Mutating a minibinder against a CheX-like domain

The target is a chemotaxis phosphatase CheX-like domain-containing protein from Pseudothermotoga, possibly one domain of it.

Target sequence: MIDELANIAKQVLVSMNVQVSGVRLSKDSLHLVNSPLCVVIGLVNKKGEEKGILGFEFSEAFAKYALNCLMPGYNVDMLSEIGLSALLELANMTCGNMLTRISPDAVTTPPTAVFGKNAKMLLNTAPCYRMIFDTPSSSLVVSLSVT

Starting binder, 87 residues: MSEGRLFFLARVWARLLVRNLFEEAAEIAEALYEEEEKTDDPEVAELIEEFLAMYDDFEDDDDDSEDKLEFYEEIKEDSEKYLREFR

Predicted starting complex, target first:
């Protein structure tokens, strides 16, 4: 399951013209996020019961690389409206394509973005799966916490 | 330019339009004009022209928020179809 979800996320990155040189998988009981931008999407069923959380960690290096892949030569800033919209669409596309593989009746919440120089987010469910996508300049981390 | 990248740009663009961020949307339209000029793939050029024609319809916000949302949903659906049918 997690390998299939990682392949889905890789396909979204490739559609953005991002090169993915490697995929690493890990499993943790606790994950502390320390990135300038984190995006969280809730997974619920049609009854409103919580089914999981999908988290995206966008480092400055990854965001700069990915946004240049999308719009070469425009030097899009990750916190600009264009940059934020692109990174949020990356998260939305990834989540939407994973959705039926996580739960057949799941729907998503709107994404929640967290900004800050030292902003932190704690994903505290067991298990918490981590998919790490290596690129030429940095890595994207996508975390999945299922209940 | 690949069709995947084009559809990704179109999603970003449509969302900016829904949010009435017209200066930002115009910057993406400029990027699409540049890519249309550079591309040697007629399918990509045709898609760019189609998107730019839709942009002209929504460039000025009078009372079109429902139409912009429908536009975004169409782009989203086409993008998801492309990803499912990947070549």

The target's site is mostly helical. It combines hydrophobic side chains (Met16, Leu70, Ile82, Leu90, Met93), two acids (Glu81, Glu89) and a loop bearing Met71 and Tyr74. The binder met it mainly with helices 1 and 2. All structures and outcomes here were computed, and none was measured.

Each mutant was built on, and compared with, the best design so far. Mutations came in groups, so explanations are inferences. Residues belong to the binder unless marked as the target's.

Mutant 1. With L16V, E27R, E34D and S79A, the binder was predicted to bind much more weakly. Leu16 had rested against target Glu81, while on helix 2 Glu27 had met target Tyr74 and Ile82, and Glu34 had hydrogen-bonded to that tyrosine. Shorter side chains at 16 and 34 may have fallen short, but the model found no reliable arrangement to inspect.

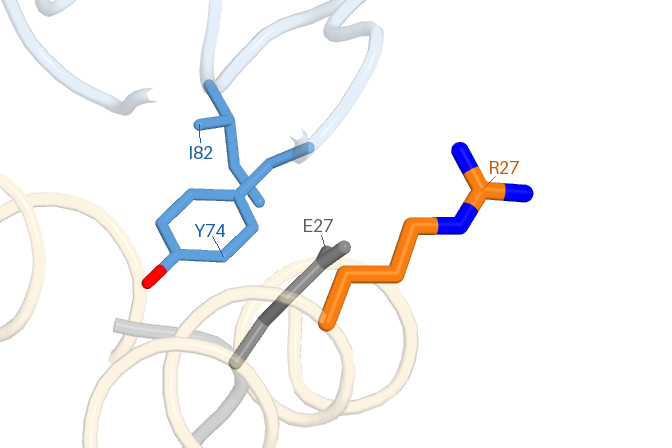
E27R near target Tyr74 and Ile82, with the old side chain gray, the new one orange and target residues blue. Dashes in these pictures mark polar contacts in a single prediction; some don't hold up in repeat predictions, and the text doesn't count them.

Mutant 2. R5S, E24L, E27W and E30W made binding far less likely, by the model. Arg5 in helix 1 had lain against target Asn17 and Leu70 and hydrogen-bonded to the backbone of target Cys69 and Leu70. Serine lacks that reach, and two tryptophans may have crowded helix 2, though the complex was too uncertain to tell.

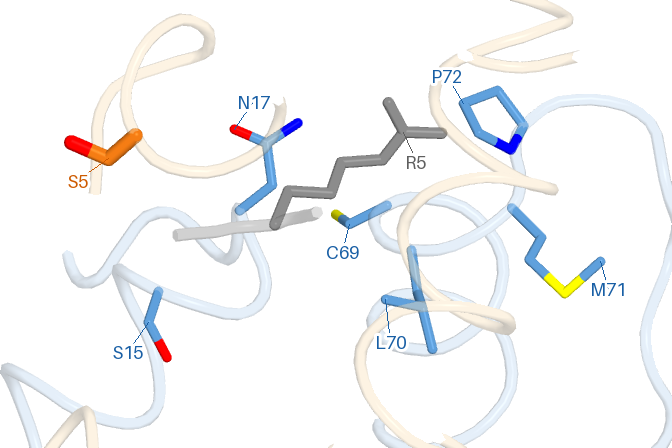
R5S, laid onto the earlier design's pose, near target Ser15, Asn17, Cys69 and Leu70.

Mutant 3. The combination S2I, R5K, F8L and E36I was predicted to bind more tightly. Leu8 kept most of the phenylalanine's contacts, including target Met16, Leu70, Leu90 and Met93. Lys5 retained the hydrogen bond to target Cys69 and picked up target Met16, while Ile2 and Ile36 added little directly. Smaller side chains may have let the binder settle, since Ala31 now reached target Met71 and Leu83 target Asn97. All four mutations were carried forward.

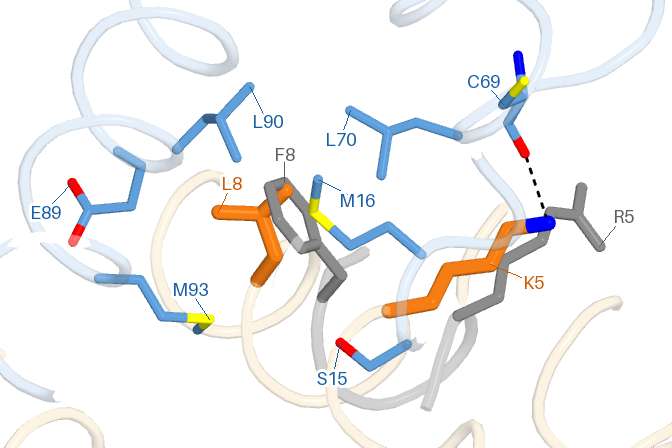
F8L and R5K among target Met16, Cys69, Leu70, Leu90 and Met93.

Mutant 4. L8I, R11P, E27N and R87Y lowered the modelled likelihood of binding. Pro11 gave up the arginine's salt bridge to target Glu89 and, lacking a backbone NH, probably strained helix 1. Ile8 held only target Met16 and Leu70, and Asn27 lost target Tyr74. Tyr87 gained target Gln11 and Ser15, apparently too little to compensate.

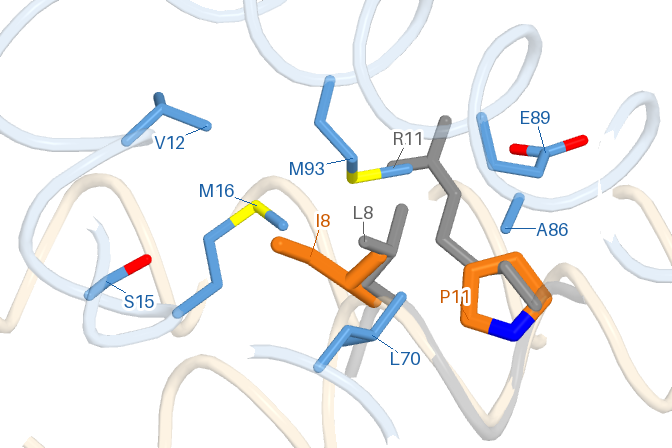
L8I and R11P near target Met16, Leu70, Glu89 and Met93.

Mutant 5. Predicted binding fell sharply with R19F, I28R, A31S and E34N. No dependable complex emerged, but the earlier contacts suggested why. Phenylalanine could not replace the salt bridge from Arg19 to target Glu81. On helix 2, arginine put a charge where Ile28 had nestled against hydrophobic target Met71 and Ile82.

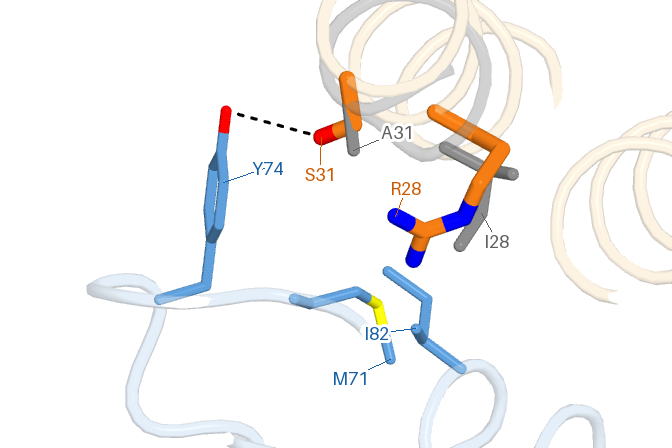
I28R and A31S near target Met71, Tyr74 and Ile82.

Mutant 6. A binder carrying L9F, E35R, R84P and R87Y was much less likely to bind, by the model. Leu9 had touched target Met71, whereas the other three positions had only grazed the target. An oversized ring at 9 or a proline in helix 4 could have been responsible, but no trustworthy structure was available to decide.

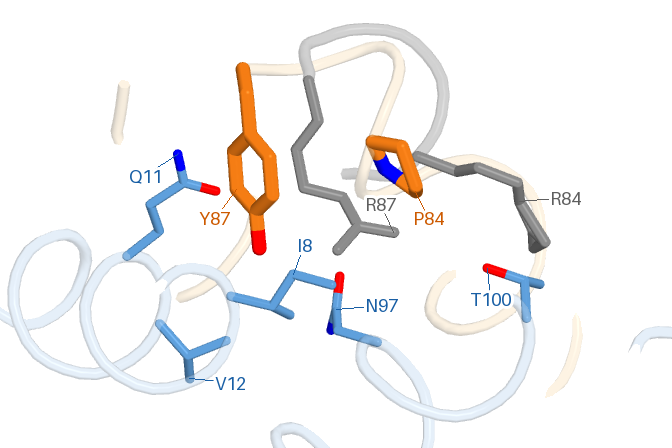
R87Y and R84P, laid onto the earlier design's pose, near target Gln11, Asn97 and Thr100.

Mutant 7. K5M, E24Q, E30D and R84Y gave weaker predicted binding. Met5 still covered target Met16 and Leu70 but could not donate the lysine's hydrogen bond to target Cys69. On helix 4, Tyr84 found target Arg101 while Leu83 lost target Asn97. Positions 24 and 30 kept their contacts, and no single cause stood out.

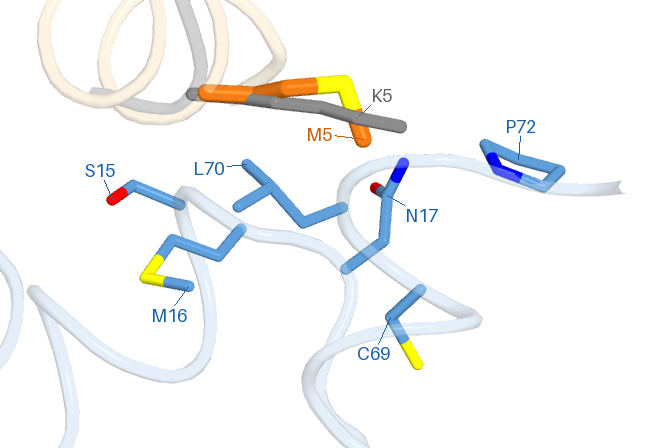
K5M beside target Met16, Cys69 and Leu70.

Mutant 8. V12T, E27I, D41N and L83Y made the binder more likely to bind, by the model. Tyr83 on helix 4 kept the leucine's contacts with target Met93 and Asn97, extended to target Val12 and Ser15, and hydrogen-bonded to that serine. Ile27 offered target Tyr74 and Ile82 a hydrophobic partner in place of an acid, and Ala31 gained a backbone hydrogen bond with target Tyr74. Thr12 stayed on target Ser85 and Ala86 but left target Glu89, and Asn41 lay off the interface. The tyrosine's reach and the isoleucine's chemistry were plausible contributors, and this became the best design so far.

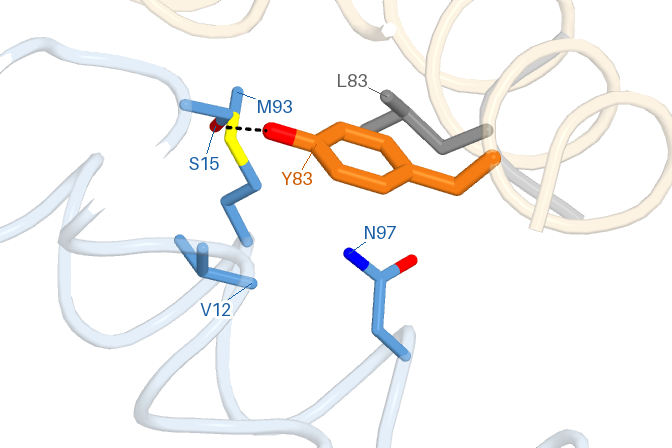
L83Y with target Val12, Ser15, Met93 and Asn97.

Mutant 9. The model expected weaker binding from R11Y, I27Q, I28V and E80K. Tyr11 still lay against target Glu89 and Met93, but a neutral ring cannot form the arginine's salt bridge. Gln27 and Val28 kept their partners while offering less hydrophobic surface. Tyr83 also slipped off target Val12 and Ser15.

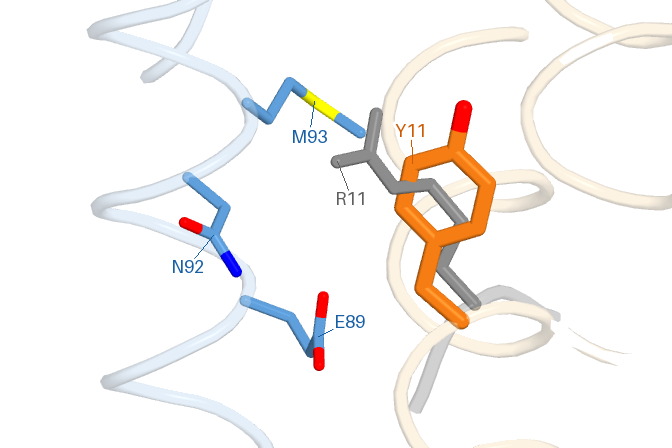
R11Y near target Glu89, Asn92 and Met93.

Mutant 10. I2R, K5L, L8V and E34L left predicted binding about the same. Leu5 lost the hydrogen bond to target Cys69, Val8 lost target Leu90 and Met93, and Leu34 lost the hydrogen bond to target Tyr74. Neighbors may have compensated, as Phe7 reached target Met93 and Glu30 bonded to target Tyr74. None of the lost contacts therefore looked indispensable. The mutations were not kept.

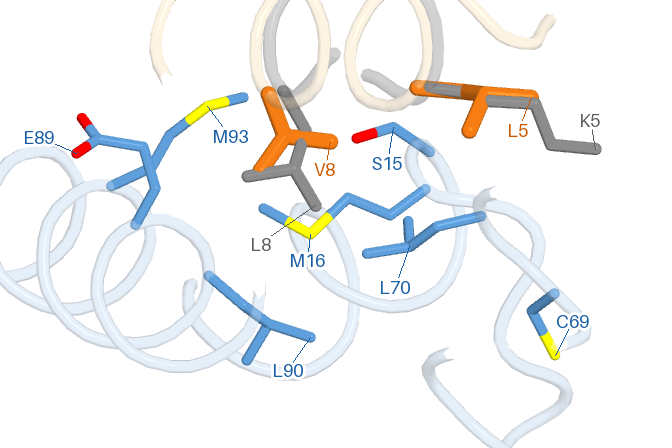
L8V and K5L near target Met16, Cys69, Leu70, Leu90 and Met93.

Mutant 11. After F7L, L16S, L21M and E80I, binding was far less likely, by the model. Leu16 in helix 1 had lain on target Ser85, and the small, polar serine made no lasting contact. Met21 still met target Glu81, but Arg19 lost its hydrogen bond to target Ser85 and Ile28 lost target Met71. Removing bulk at 16 may have loosened this region.

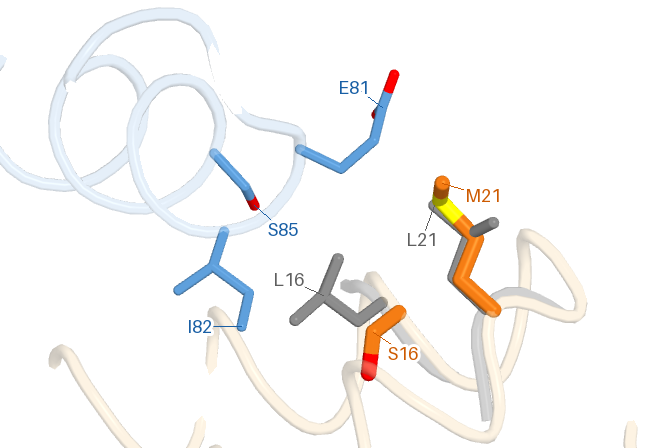
L21M and L16S near target Glu81, Ile82 and Ser85.

Mutant 12. I2L, R15K, E24W and A31W were together predicted to weaken binding greatly. Trp24 kept the glutamate's partners, and Trp31 even added target Ile82 to the alanine's. However, Ile27 lost target Tyr74 and Ile28 lost target Met71. The large rings probably propped helix 2 away from its close fit.

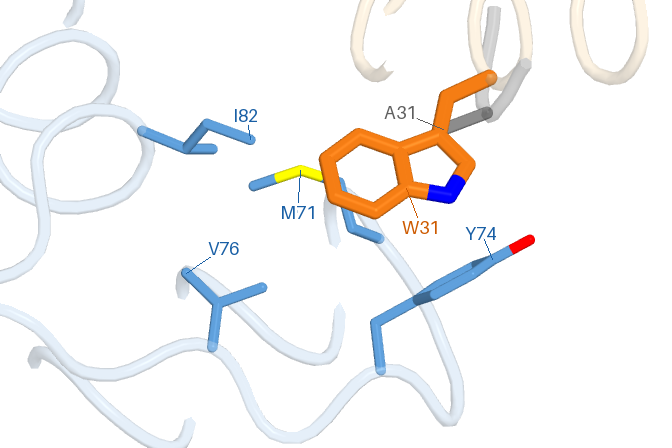
A31W among target Met71, Tyr74, Val76 and Ile82.

Mutant 13. With E35D, Y72A, S79H and E80R, the design was less likely to bind, by the model. Tyr72 on helix 4 had leaned on target Glu89 and donated a hydrogen bond to it, and alanine did neither. His79 gained target Met93, but Tyr83 lost its bond to target Ser15. Helix 4 had seemingly weakened at two points.

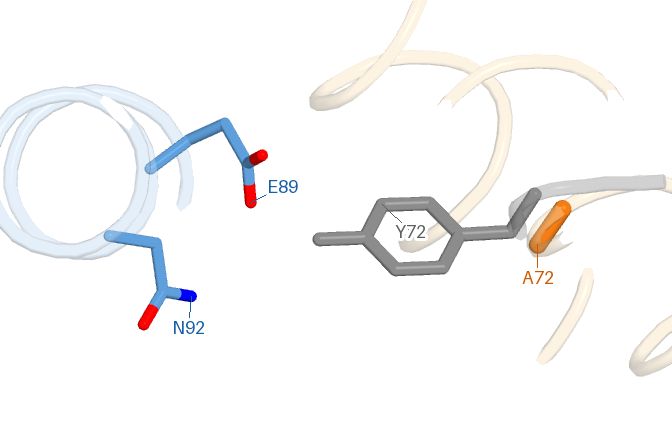
Y72A near target Glu89 and Asn92.

Mutant 14. Predicted binding was essentially unchanged by L8A, E23D, E80D and R84E. Ala8 retained target Met16 and Met93 but no longer reached target Leu70, Glu89 or Leu90. The other three positions were peripheral. Despite its central location, position 8 apparently did not need a large side chain. The best design so far stayed in place.

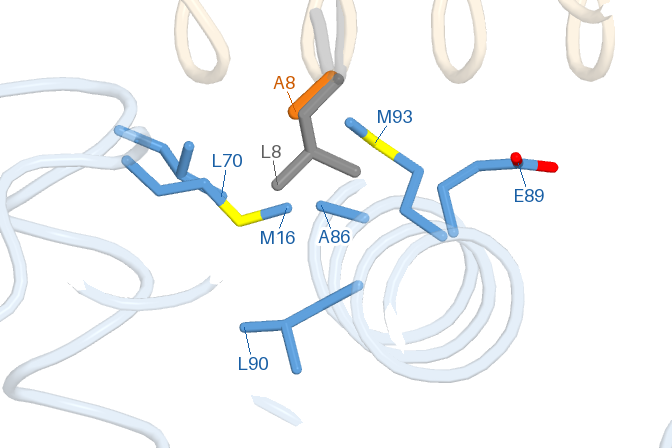
L8A facing target Met16, Leu70, Glu89, Leu90 and Met93.

Mutant 15. L9P, R11Y, I28V and E34S reduced the predicted affinity. Pro9 lost the leucine's contact with target Met71 and probably distorted helix 1, whose first residues shifted their contacts. Tyr11 again forfeited the salt bridge to target Glu89, and Ser34 no longer reached target Tyr74.

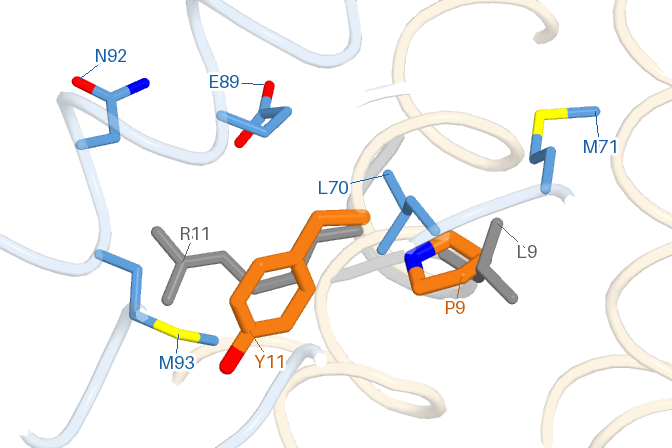
R11Y and L9P near target Leu70, Met71, Glu89 and Met93.

Mutant 16. The model judged K5Y, T12K, I28Y and Y83T much less likely to bind. It could not place the binder with confidence. Thr12 had sat against target Ser85 and Ala86, and Ile28 against target Met71 and Ile82, where larger replacements may not have fitted. Threonine at 83 was presumably too short to span target Ser15 and Met93.

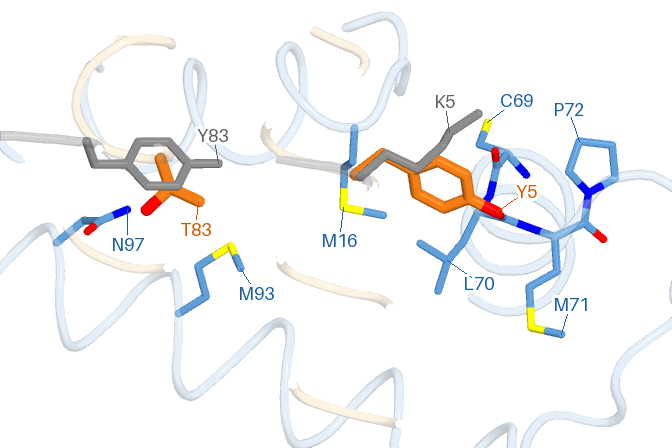
K5Y and Y83T, laid onto the earlier design's pose, near target Met16, Leu70, Met93 and Asn97.

Mutant 17. I2W, G4E, E80S and R87I brought a large drop in predicted affinity. Gly4, early in helix 1, had made a backbone-to-backbone hydrogen bond with target Ser15. Glu4 still bonded to that serine, but its side chain may have prevented so close an approach. Trp2 only brushed target Ser15, and Ile87 lost the arginine's contact with target Gln11.

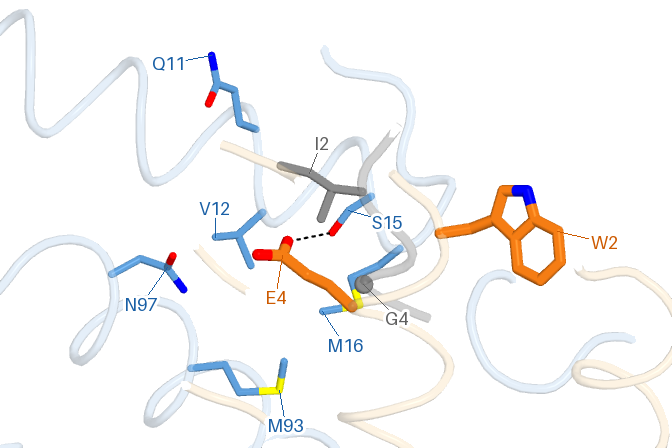
G4E and I2W near target Gln11, Val12, Ser15 and Met16.

Mutant 18. The set R11I, L16I, E24D and R87Y was predicted to bind more weakly. Ile11 lost both target Met93 and the salt bridge to target Glu89, consistent with a need for length and positive charge there. Ile16 gained target Glu81 as Asp24 lost it. Elsewhere, Leu8 left target Met93 and Ile28 left target Met71.

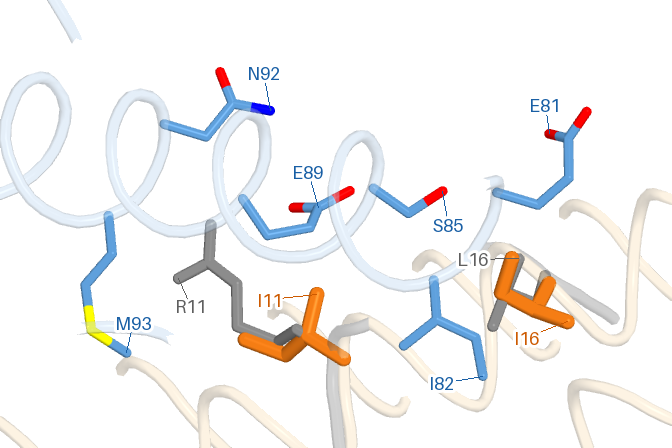
R11I and L16I near target Glu81, Ser85, Glu89 and Met93.

Mutant 19. L9I, E24N, I27N and E30K left the binder far less likely to bind, by the model. Ile9 preserved the leucine's contacts with target Leu70 and Met71. On helix 2, Asn24 lost target Glu81, and Asn27 scarcely reached target Tyr74 and Ile82. Asparagine is polar and a poor helix former, so both packing and helix stability may have suffered.

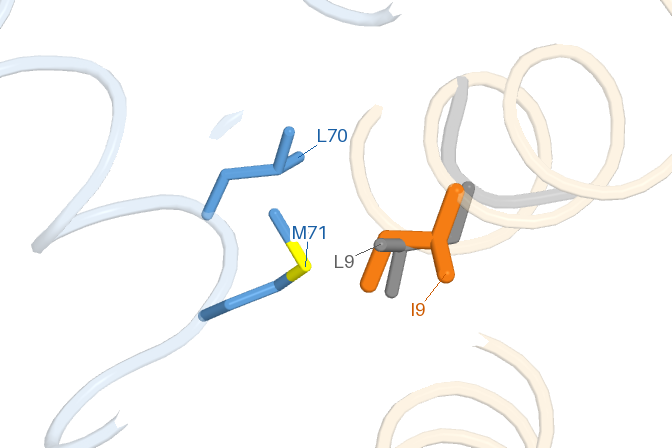
L9I against target Leu70 and Met71.

The best design overall was mutant 8, which also carried the mutations of mutant 3. It was predicted to bind more tightly than the starting binder, with a confidently modelled interface.

Final sequence: MIEGKLFLLARTWARLLVRNLFEEAAIIAEALYEEIEKTDNPEVAELIEEFLAMYDDFEDDDDDSEDKLEFYEEIKEDSEKYYREFR

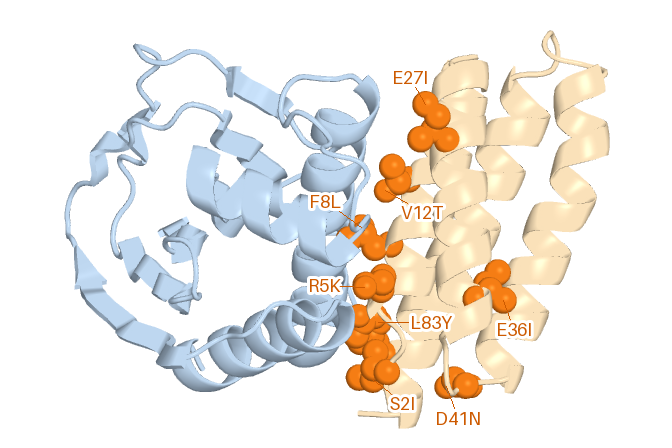
The final complex, with the target pale blue, the binder pale orange and side chains that differ from the start as orange spheres.

For this target, the predictions favored moderately sized hydrophobic side chains over the patch formed by its Leu70, Met71, Tyr74 and Ile82, supplied by binder Leu9, Ile27, Ile28 and Ala31. They favored arginines at 11 and 19 opposite target Glu89 and Glu81, with Tyr72 also bonding to target Glu89. Tyr83 bridged target Ser15 and Met93, Gly4 and Thr12 suited close approaches, and Leu16 covered target Ser85. Every mutant that replaced Glu24 fared worse. Positions 5, 8 and 34 were more forgiving, with position 8 accepting leucine, valine or alanine.

The predictions argued against prolines within helices, loss of the arginines, large rings at 4's neighbor 5 or at 9, 28 and 31, and short polar residues at 16 and 27. Because no mutation was tried alone, these preferences remain inferences, firmest where they recurred, as at Arg11 and Ile28.